Designing an antibody Fv against a transposase IS200-like domain-containing protein

The target, a transposase IS200-like domain-containing protein from Aquirufa: MNMSDSLIQIYVHAVWTTKNREPFILPELKDPLCKHIQAELEKMNCQLIIINSMPNRIHCLFSICSTKSISFIIKQIKGSSSRYINLQYSPPNKLEWQIGYAAFSVSKLALNKVYEYIKFQHDIHGFKSMDNK

The starting Fv, numbered sequentially along each chain: VH: DVQLQESGPSLVKPSQTLSLTCSVTGDSITSNDWSWIRKFPGNRLEYMGFVSDDGSTYYNPSLKSRISITRDTSKNQYYLDLNSVTTEDTATYYCANRFLYYWGQGTLVTVSA VL: DIVLTQSPATLSVTPGNSVSLSCRASQSVYAILHWYQQKSHESPRLLIKYATELESGIPSRFSGSGSGTDFTLSINSVETEDFGMYFCQQSLFGPLTFGGGTKLEIK

Backbone model:
Amino acid sequence: MNMSDSLIQIYVHAVWTTKNREPFILPELKDPLCKHIQAELEKMNCQLIIINSMPNRIHCLFSICSTKSISFIIKQIKGSSSRYINLQYSPPNKLEWQIGYAAFSVSKLALNKVYEYIKFQHDIHGFKSMDNK
Amino acid sequence: DVQLQESGPSLVKPSQTLSLTCSVTGDSITSNDWSWIRKFPGNRLEYMGFVSDDGSTYYNPSLKSRISITRDTSKNQYYLDLNSVTTEDTATYYCANRFLYYWGQGTLVTVSA
Amino acid sequence: DIVLTQSPATLSVTPGNSVSLSCRASQSVYAILHWYQQKSHESPRLLIKYATELESGIPSRFSGSGSGTDFTLSINSVETEDFGMYFCQQSLFGPLTFGGGTKLEIK
């Protein structure tokens, strides 16, 4: 088939946790971790829409504009990010990710809902509870 | 350090095909997605499309029937062909990576009888 | 297509003063909004990515703010080398679109 013109608009909500859900992501590590993940996504021609880091988990919403699989993208982000944090910041407890992740497709119409869900993961004052895991 | 250089004719007659080359140095063309952008007189910028690392393409719907973006990995170059040009296609044409972090110097193409 | 509306179209400023340039999107692009500078006879240069992130090598007098539909590029203490065109650009929804630009002139 002739594939001279393609359009890909796929949005993914990905979630993964630290090993045994230990609170390895200290507050001072949140910004460098999230910026690193953003840069890794850009290298793979994906765009981060929003990311939120809790002490023991990551939620991110990103667009896939690449031929790479979701599993490849998340594997690269997880491996690269733990290595970066541990080498650059030497935290008292090394950052280790739990094996596995969850990934959900997000329709264009659902983007705002998922964006708000991720944004308010850290806004305890705006909700009764953030304990979804 | 990635560098991009446009080359091609500066004058094209109406109804002809505008053909430009972008030479990439400092990176392999298969390591990124590469795009074309143009700037019209009056400073309006238009994203034209890109070619991906596996050779697939995306084209702005406004140009869909007229545009072709191709590449030659052995020469580390990619190309723009814009068919059936009119004077409205007079612009400065830029090559860039997909998310526009690296830009070429630009080349002015005038479409005139 | 997402329309980005920049204002003002032209801004005249005396070096040393501060300015703010506006970009409004026709629908939310969240934070996926970037700012470029283009001086005469040069290609565009990325200044700010993702609304607020200063690109490496760009002077700290430049800053960006906003999200959703309303975005601002601020230049604190404008220098003579800052004059030129400034464009906002969204990259979330295809096709990628640019604002119409703001021309910054030295008064």

All structures and binding effects described here are predicted by computer rather than measured in a laboratory.

What happens when light-chain Tyr50 in CDR-L2 is changed to Thr?

Prediction: The mutant ranks about level with the starting design, which remains the current lead. Tyr50 rests against the target's helical Gln38 and Glu42 and hydrogen-bonds to Glu42, whereas the shorter Thr only grazes Gln38. Heavy-chain Tyr59 also stops packing against target Asp5. The contacts do not explain why these losses cost so little.

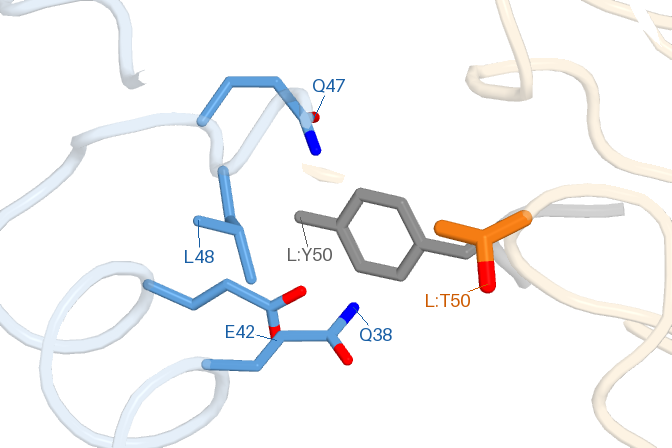
Light-chain Tyr50 to Thr, with the old side chain in gray, the new one in orange, and target Gln38, Glu42, Gln47 and Leu48 in blue. Throughout, dashed lines are the polar contacts of just the one model drawn; the text follows the consensus of the predictions, so the two can differ.

How does light-chain Tyr30 to Leu, in CDR-L1, fare?

Prediction: It comes out ahead and becomes the current lead. Tyr30 lies against target Ile49, Asn112 and Tyr115 and hydrogen-bonds to the Asn112 backbone. Leu keeps only the packing on the helical Asn112 and Tyr115, but light-chain Leu92 gains a backbone hydrogen bond to target Tyr11. The smaller side chain may let the neighboring loop settle more closely.

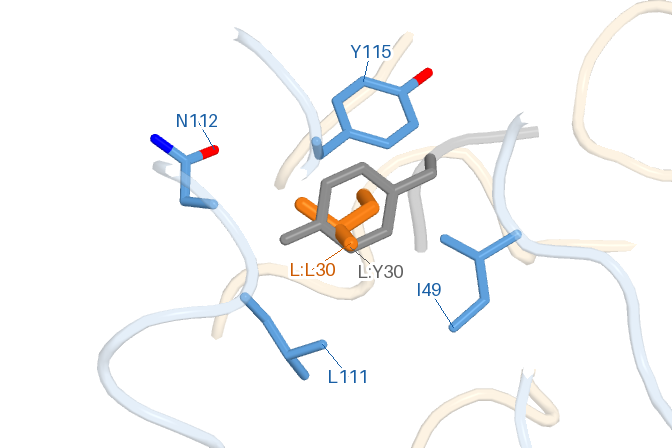
Light-chain Tyr30 to Leu, with target Ile49, Leu111, Asn112 and Tyr115.

What is the effect of heavy-chain Arg98 to Tyr in CDR-H3?

Prediction: This mutant ranks far lower, and the lead is unchanged. Arg98 only brushes target Asn45 and Cys65, yet with Tyr the complex cannot be modelled reliably. Such light contact does not account for the drop. Perhaps a rigid ring fits poorly where the flexible, charged Arg supports the loop's shape.

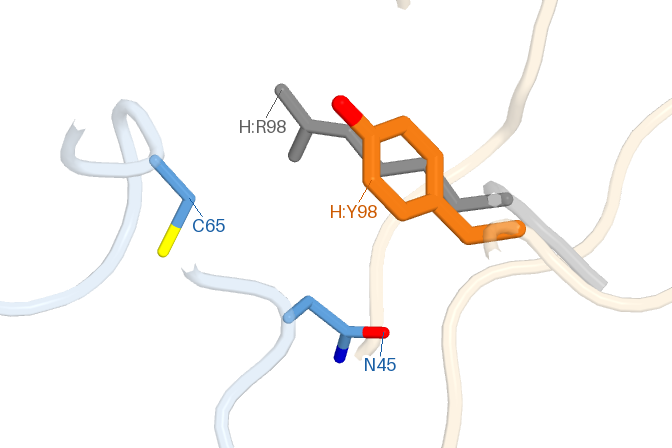
Heavy-chain Arg98 to Tyr, laid onto the earlier design's pose, with target Asn45 and Cys65.

What follows from heavy-chain Tyr58 to Trp in CDR-H2?

Prediction: The ranking hardly moves, so the lead keeps Tyr. Both rings lean on Leu7 in the target's N-terminal loop. The larger Trp finds no new partner, which suggests that Tyr already covers this hydrophobic spot adequately.

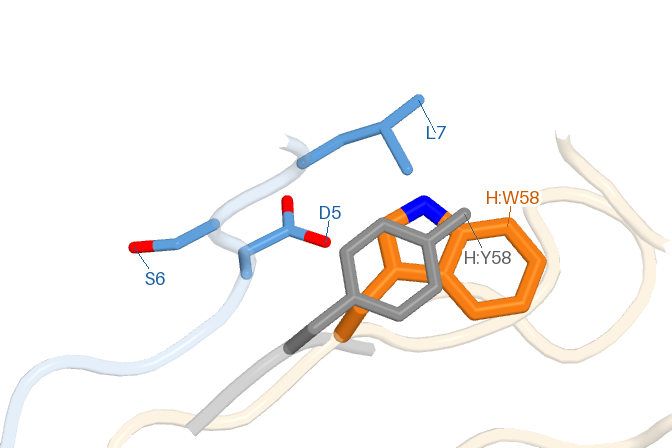
Heavy-chain Tyr58 to Trp, with target Asp5, Ser6 and Leu7.

What about combining heavy-chain Tyr58 to Phe and Arg98 to Phe with light-chain Leu92 to Tyr in CDR-L3?

Prediction: The combination falls far behind and is dropped. In the lead, Tyr58 packs against target Leu7, Arg98 skims Asn45 and Cys65, and Leu92 sits on Ile49 while bonding to Tyr11 through backbone. The mutant has no dependable pose to compare. A ring at position 98 is a suspect, given the result with Tyr, but none of these replacements is tested alone.

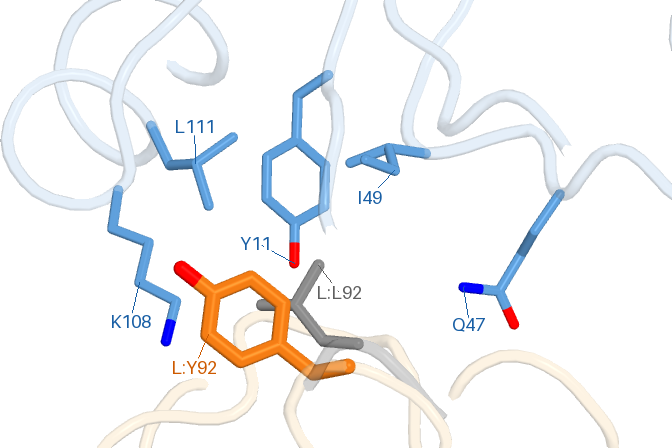
Light-chain Leu92 to Tyr, laid onto the earlier design's pose, with target Tyr11, Gln47, Ile49, Lys108 and Leu111.

How do heavy-chain Phe99 to Arg (CDR-H3), light-chain Ile32 to Pro (CDR-L1) and light-chain Ser91 to Trp (CDR-L3) fare together?

Prediction: They are computed to be strongly unfavorable, and none is kept. Phe99 covers target Asn45, Cys46 and Gln47, while Arg makes only glancing contact with Glu42 and Asn45. Trp91 retains the backbone hydrogen bond to Gln47 but loses the one from Ser's hydroxyl. Pro32 adds Gln47 to the existing Ile49 contact, and heavy-chain Thr57 and Arg98 gain hydrogen bonds to target Ser4 and the Cys65 backbone, respectively. The losses around Gln47 may outweigh these gains, though the blame cannot be apportioned.

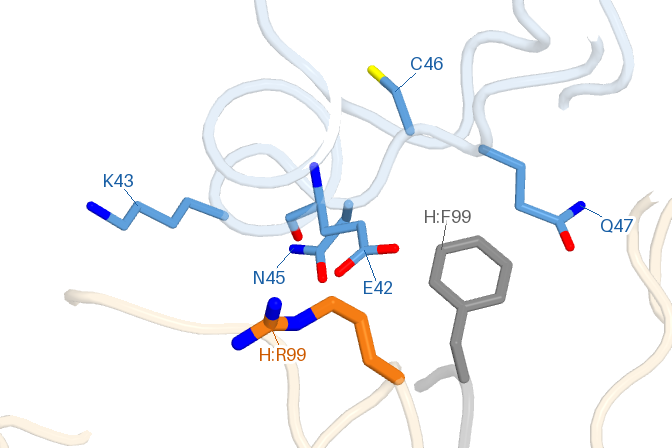
Heavy-chain Phe99 to Arg, with target Glu42, Lys43, Asn45, Cys46 and Gln47.

What comes of heavy-chain Tyr59 to His (CDR-H2), together with light-chain Ile32 to Leu and Gly94 to Val (CDR-L3)?

Prediction: This mutant ranks higher, and all three replacements enter the current lead. His59 keeps the packing on target Asp5 and adds a backbone hydrogen bond to it. Leu32 reaches Gln47 as well as Ile49 on the target's strand. Where Gly94 scarcely meets Gln9, Val packs against Leu7 and Gln9 and forms a backbone hydrogen bond with Gln9. Light-chain Tyr50 also trades packing on Gln47 for a hydrogen bond to the Leu48 backbone. A snugger fit probably helps, but the credit belongs to the set.

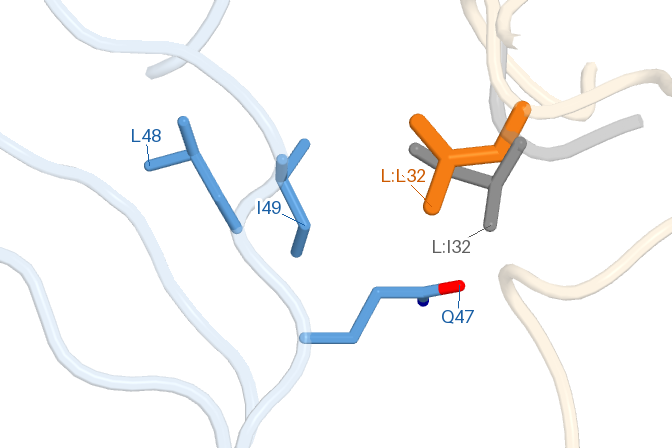
Light-chain Ile32 to Leu, with target Gln47, Leu48 and Ile49.

What does heavy-chain Phe99 to Ser do?

Prediction: It comes out behind, so Phe stays. The ring spans target Glu42, Asn45, Cys46 and Gln47, where a helix gives way to a strand, and the small, polar Ser makes no lasting contact. Heavy-chain Asp33 also loses its backbone hydrogen bond to Asn45, and heavy-chain Tyr101 lets go of Glu42. The ring appears to fill this space and steady its neighbors.

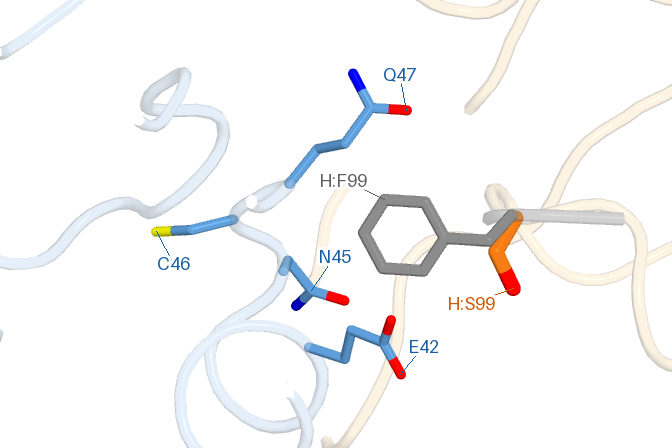
Heavy-chain Phe99 to Ser, with target Glu42, Asn45, Cys46 and Gln47.

How does light-chain Phe93 to Met, in CDR-L3, compare?

Prediction: The replacement is computed to be unfavorable and is set aside. Phe93 lies across Lys108 and Leu111 on a target helix, but Met holds only Lys108, and light-chain Leu92 slips off Ile49. Although Met is hydrophobic too, it seems to lack the breadth to cover both helix residues.

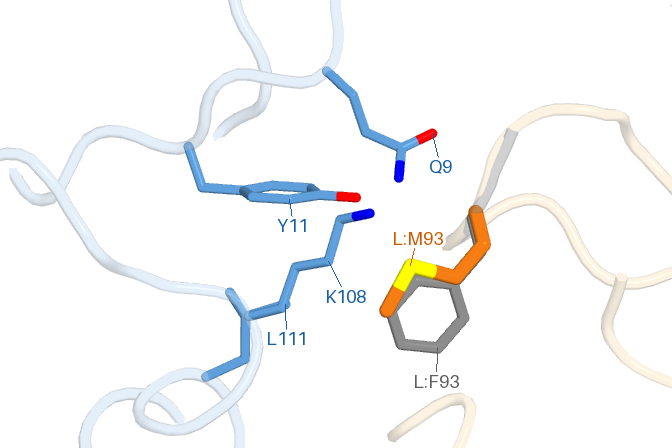
Light-chain Phe93 to Met, with target Gln9, Tyr11, Lys108 and Leu111.

What results from heavy-chain Thr57 to Ser in CDR-H2?

Prediction: The two designs are about even, and Thr remains. Thr57 pairs backbone to backbone with target Ser6, and Ser extends that pairing to Ser4. These are main-chain bonds, which may be why losing Thr's methyl group matters little.

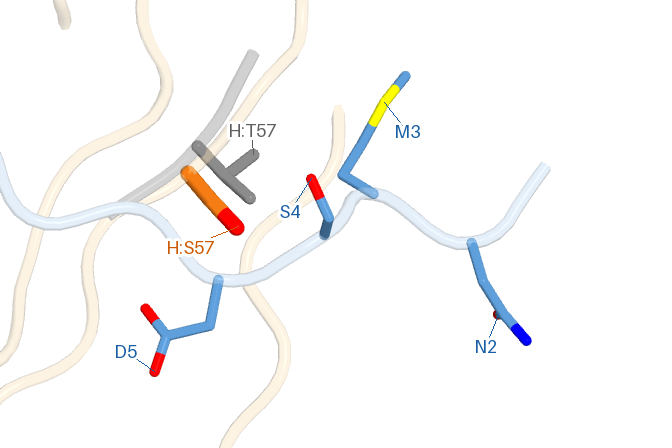
Heavy-chain Thr57 to Ser, with target Asn2, Met3, Ser4 and Asp5.

What happens with light-chain Tyr50 to Val?

Prediction: The mutant ranks lower and is not kept. Tyr50 now hydrogen-bonds to the backbone of target Leu48, while Val only brushes Gln38, Leu48 and Ile49. Heavy-chain Phe99 leaves Glu42, and heavy-chain Asp33 and light-chain Ser91 lose backbone bonds to Asn45 and Gln47, respectively. Light-chain Leu30 gains packing on Ile49 and light-chain Lys49 a salt bridge to Glu42, apparently too little to compensate. Since the similarly sized Thr is neutral in the starting design, Tyr's value may depend on the Leu48 bond it has since acquired.

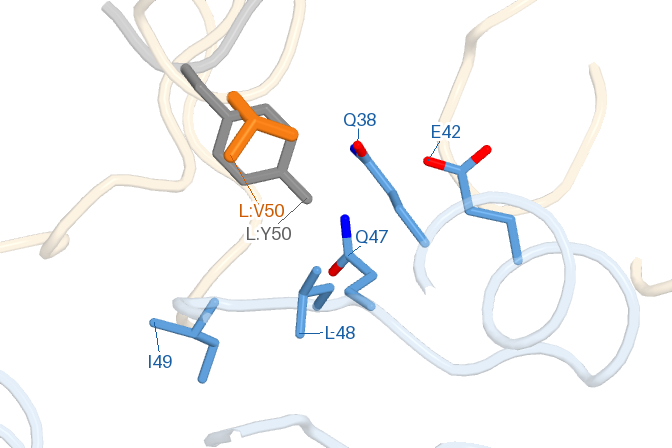
Light-chain Tyr50 to Val, with target Gln38, Glu42, Gln47, Leu48 and Ile49.

What is the effect of light-chain Val94 to Gln?

Prediction: The ranking is essentially unchanged, and the lead retains Val. Gln reproduces the packing on target Leu7 and Gln9 and the backbone hydrogen bond to Gln9. This position seems to accept either a polar or a nonpolar side chain.

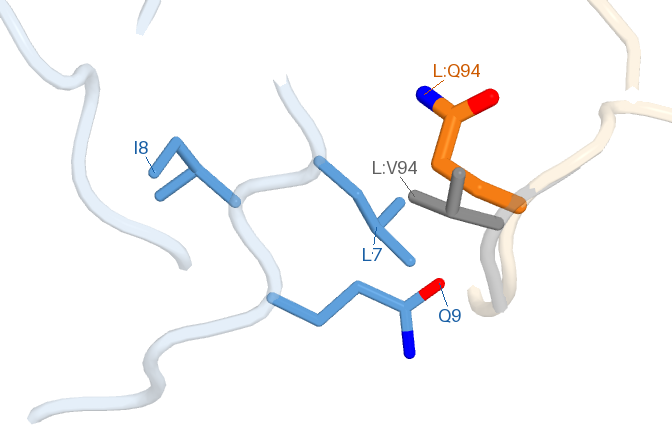
Light-chain Val94 to Gln, with target Leu7, Ile8 and Gln9.

How does heavy-chain Asp33 to His, in CDR-H1, fare?

Prediction: It comes out ahead and takes over as the current lead. Asp33 engages only target Asn45, through packing and hydrogen bonds. His bonds to the backbones of Glu42, Lys43 and Asn45 and packs against Lys43 and Asn45. Heavy-chain Arg98 gains a hydrogen bond to Asn45, while heavy-chain Asp54 stops packing on Thr67. A helix's end exposes carbonyl oxygens, which plausibly suit a hydrogen-bond donor like His better than a negatively charged Asp.

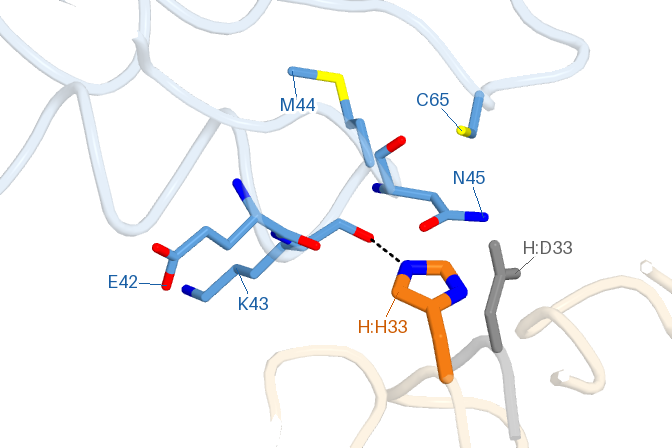
Heavy-chain Asp33 to His, with target Glu42, Lys43, Met44, Asn45 and Cys65.

What about heavy-chain Arg98 to Tyr combined with light-chain Leu30 to Val and Phe93 to Ile?

Prediction: This mutant ranks far lower, and the lead stands. Tyr98 packs on target Cys65 in place of Arg's hydrogen bond to Asn45. Val30 keeps Tyr115 but loses Asn112, and Ile93 keeps Lys108 but loses Leu111. Heavy-chain His33 shifts from Glu42 and Lys43 toward Asn45 and Cys65, and heavy-chain Asp53 gains a bond to Thr67. Tyr98 alone is very unfavorable in an earlier lead, so the cost of the two shorter side chains is uncertain.

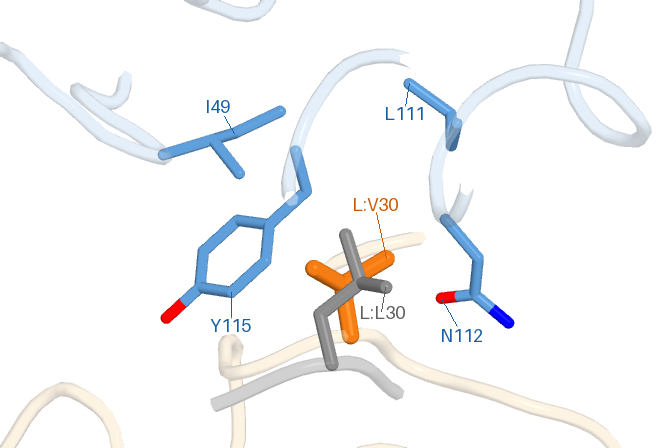
Light-chain Leu30 to Val, with target Ile49, Leu111, Asn112 and Tyr115.

The best design overall carries heavy-chain His33 and His59 with light-chain Leu30, Leu32 and Val94. It ranks far higher than the start, and its interface is predicted with confidence: VH: DVQLQESGPSLVKPSQTLSLTCSVTGDSITSNHWSWIRKFPGNRLEYMGFVSDDGSTYHNPSLKSRISITRDTSKNQYYLDLNSVTTEDTATYYCANRFLYYWGQGTLVTVSA VL: DIVLTQSPATLSVTPGNSVSLSCRASQSVLALLHWYQQKSHESPRLLIKYATELESGIPSRFSGSGSGTDFTLSINSVETEDFGMYFCQQSLFVPLTFGGGTKLEIK

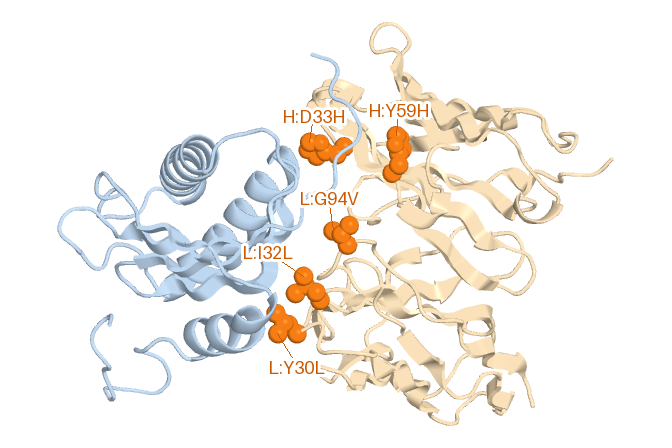
The whole final complex, with the target pale blue, the binder pale orange and the side chains that differ from the start as orange spheres.

What does this target want from a binder?

The predictions favor close coverage of target Glu42 through Ile49. On the heavy chain, that means a hydrogen-bond donor such as His33 at the helix end, the ring of Phe99, and Arg98 and Tyr101 bonding to Asn45 and Glu42. On the light chain, Tyr50 and Ser91 offer hydroxyls to the strand while Leu32 packs against it.

At the target's Lys108 to Tyr115 helix, the predictions favor light-chain Leu30 and the broad Phe93, with Leu92 bridging to Tyr11 and Ile49. The N-terminal loop is held by backbone bonds from heavy-chain His59 and light-chain Val94 and by a ring at heavy-chain 58, and it appears more tolerant of side-chain changes. The predictions argue against an aromatic residue at heavy-chain 98, against giving up the rings at heavy-chain 99 or light-chain 93, and against shortening light-chain Tyr50 once it reaches Leu48.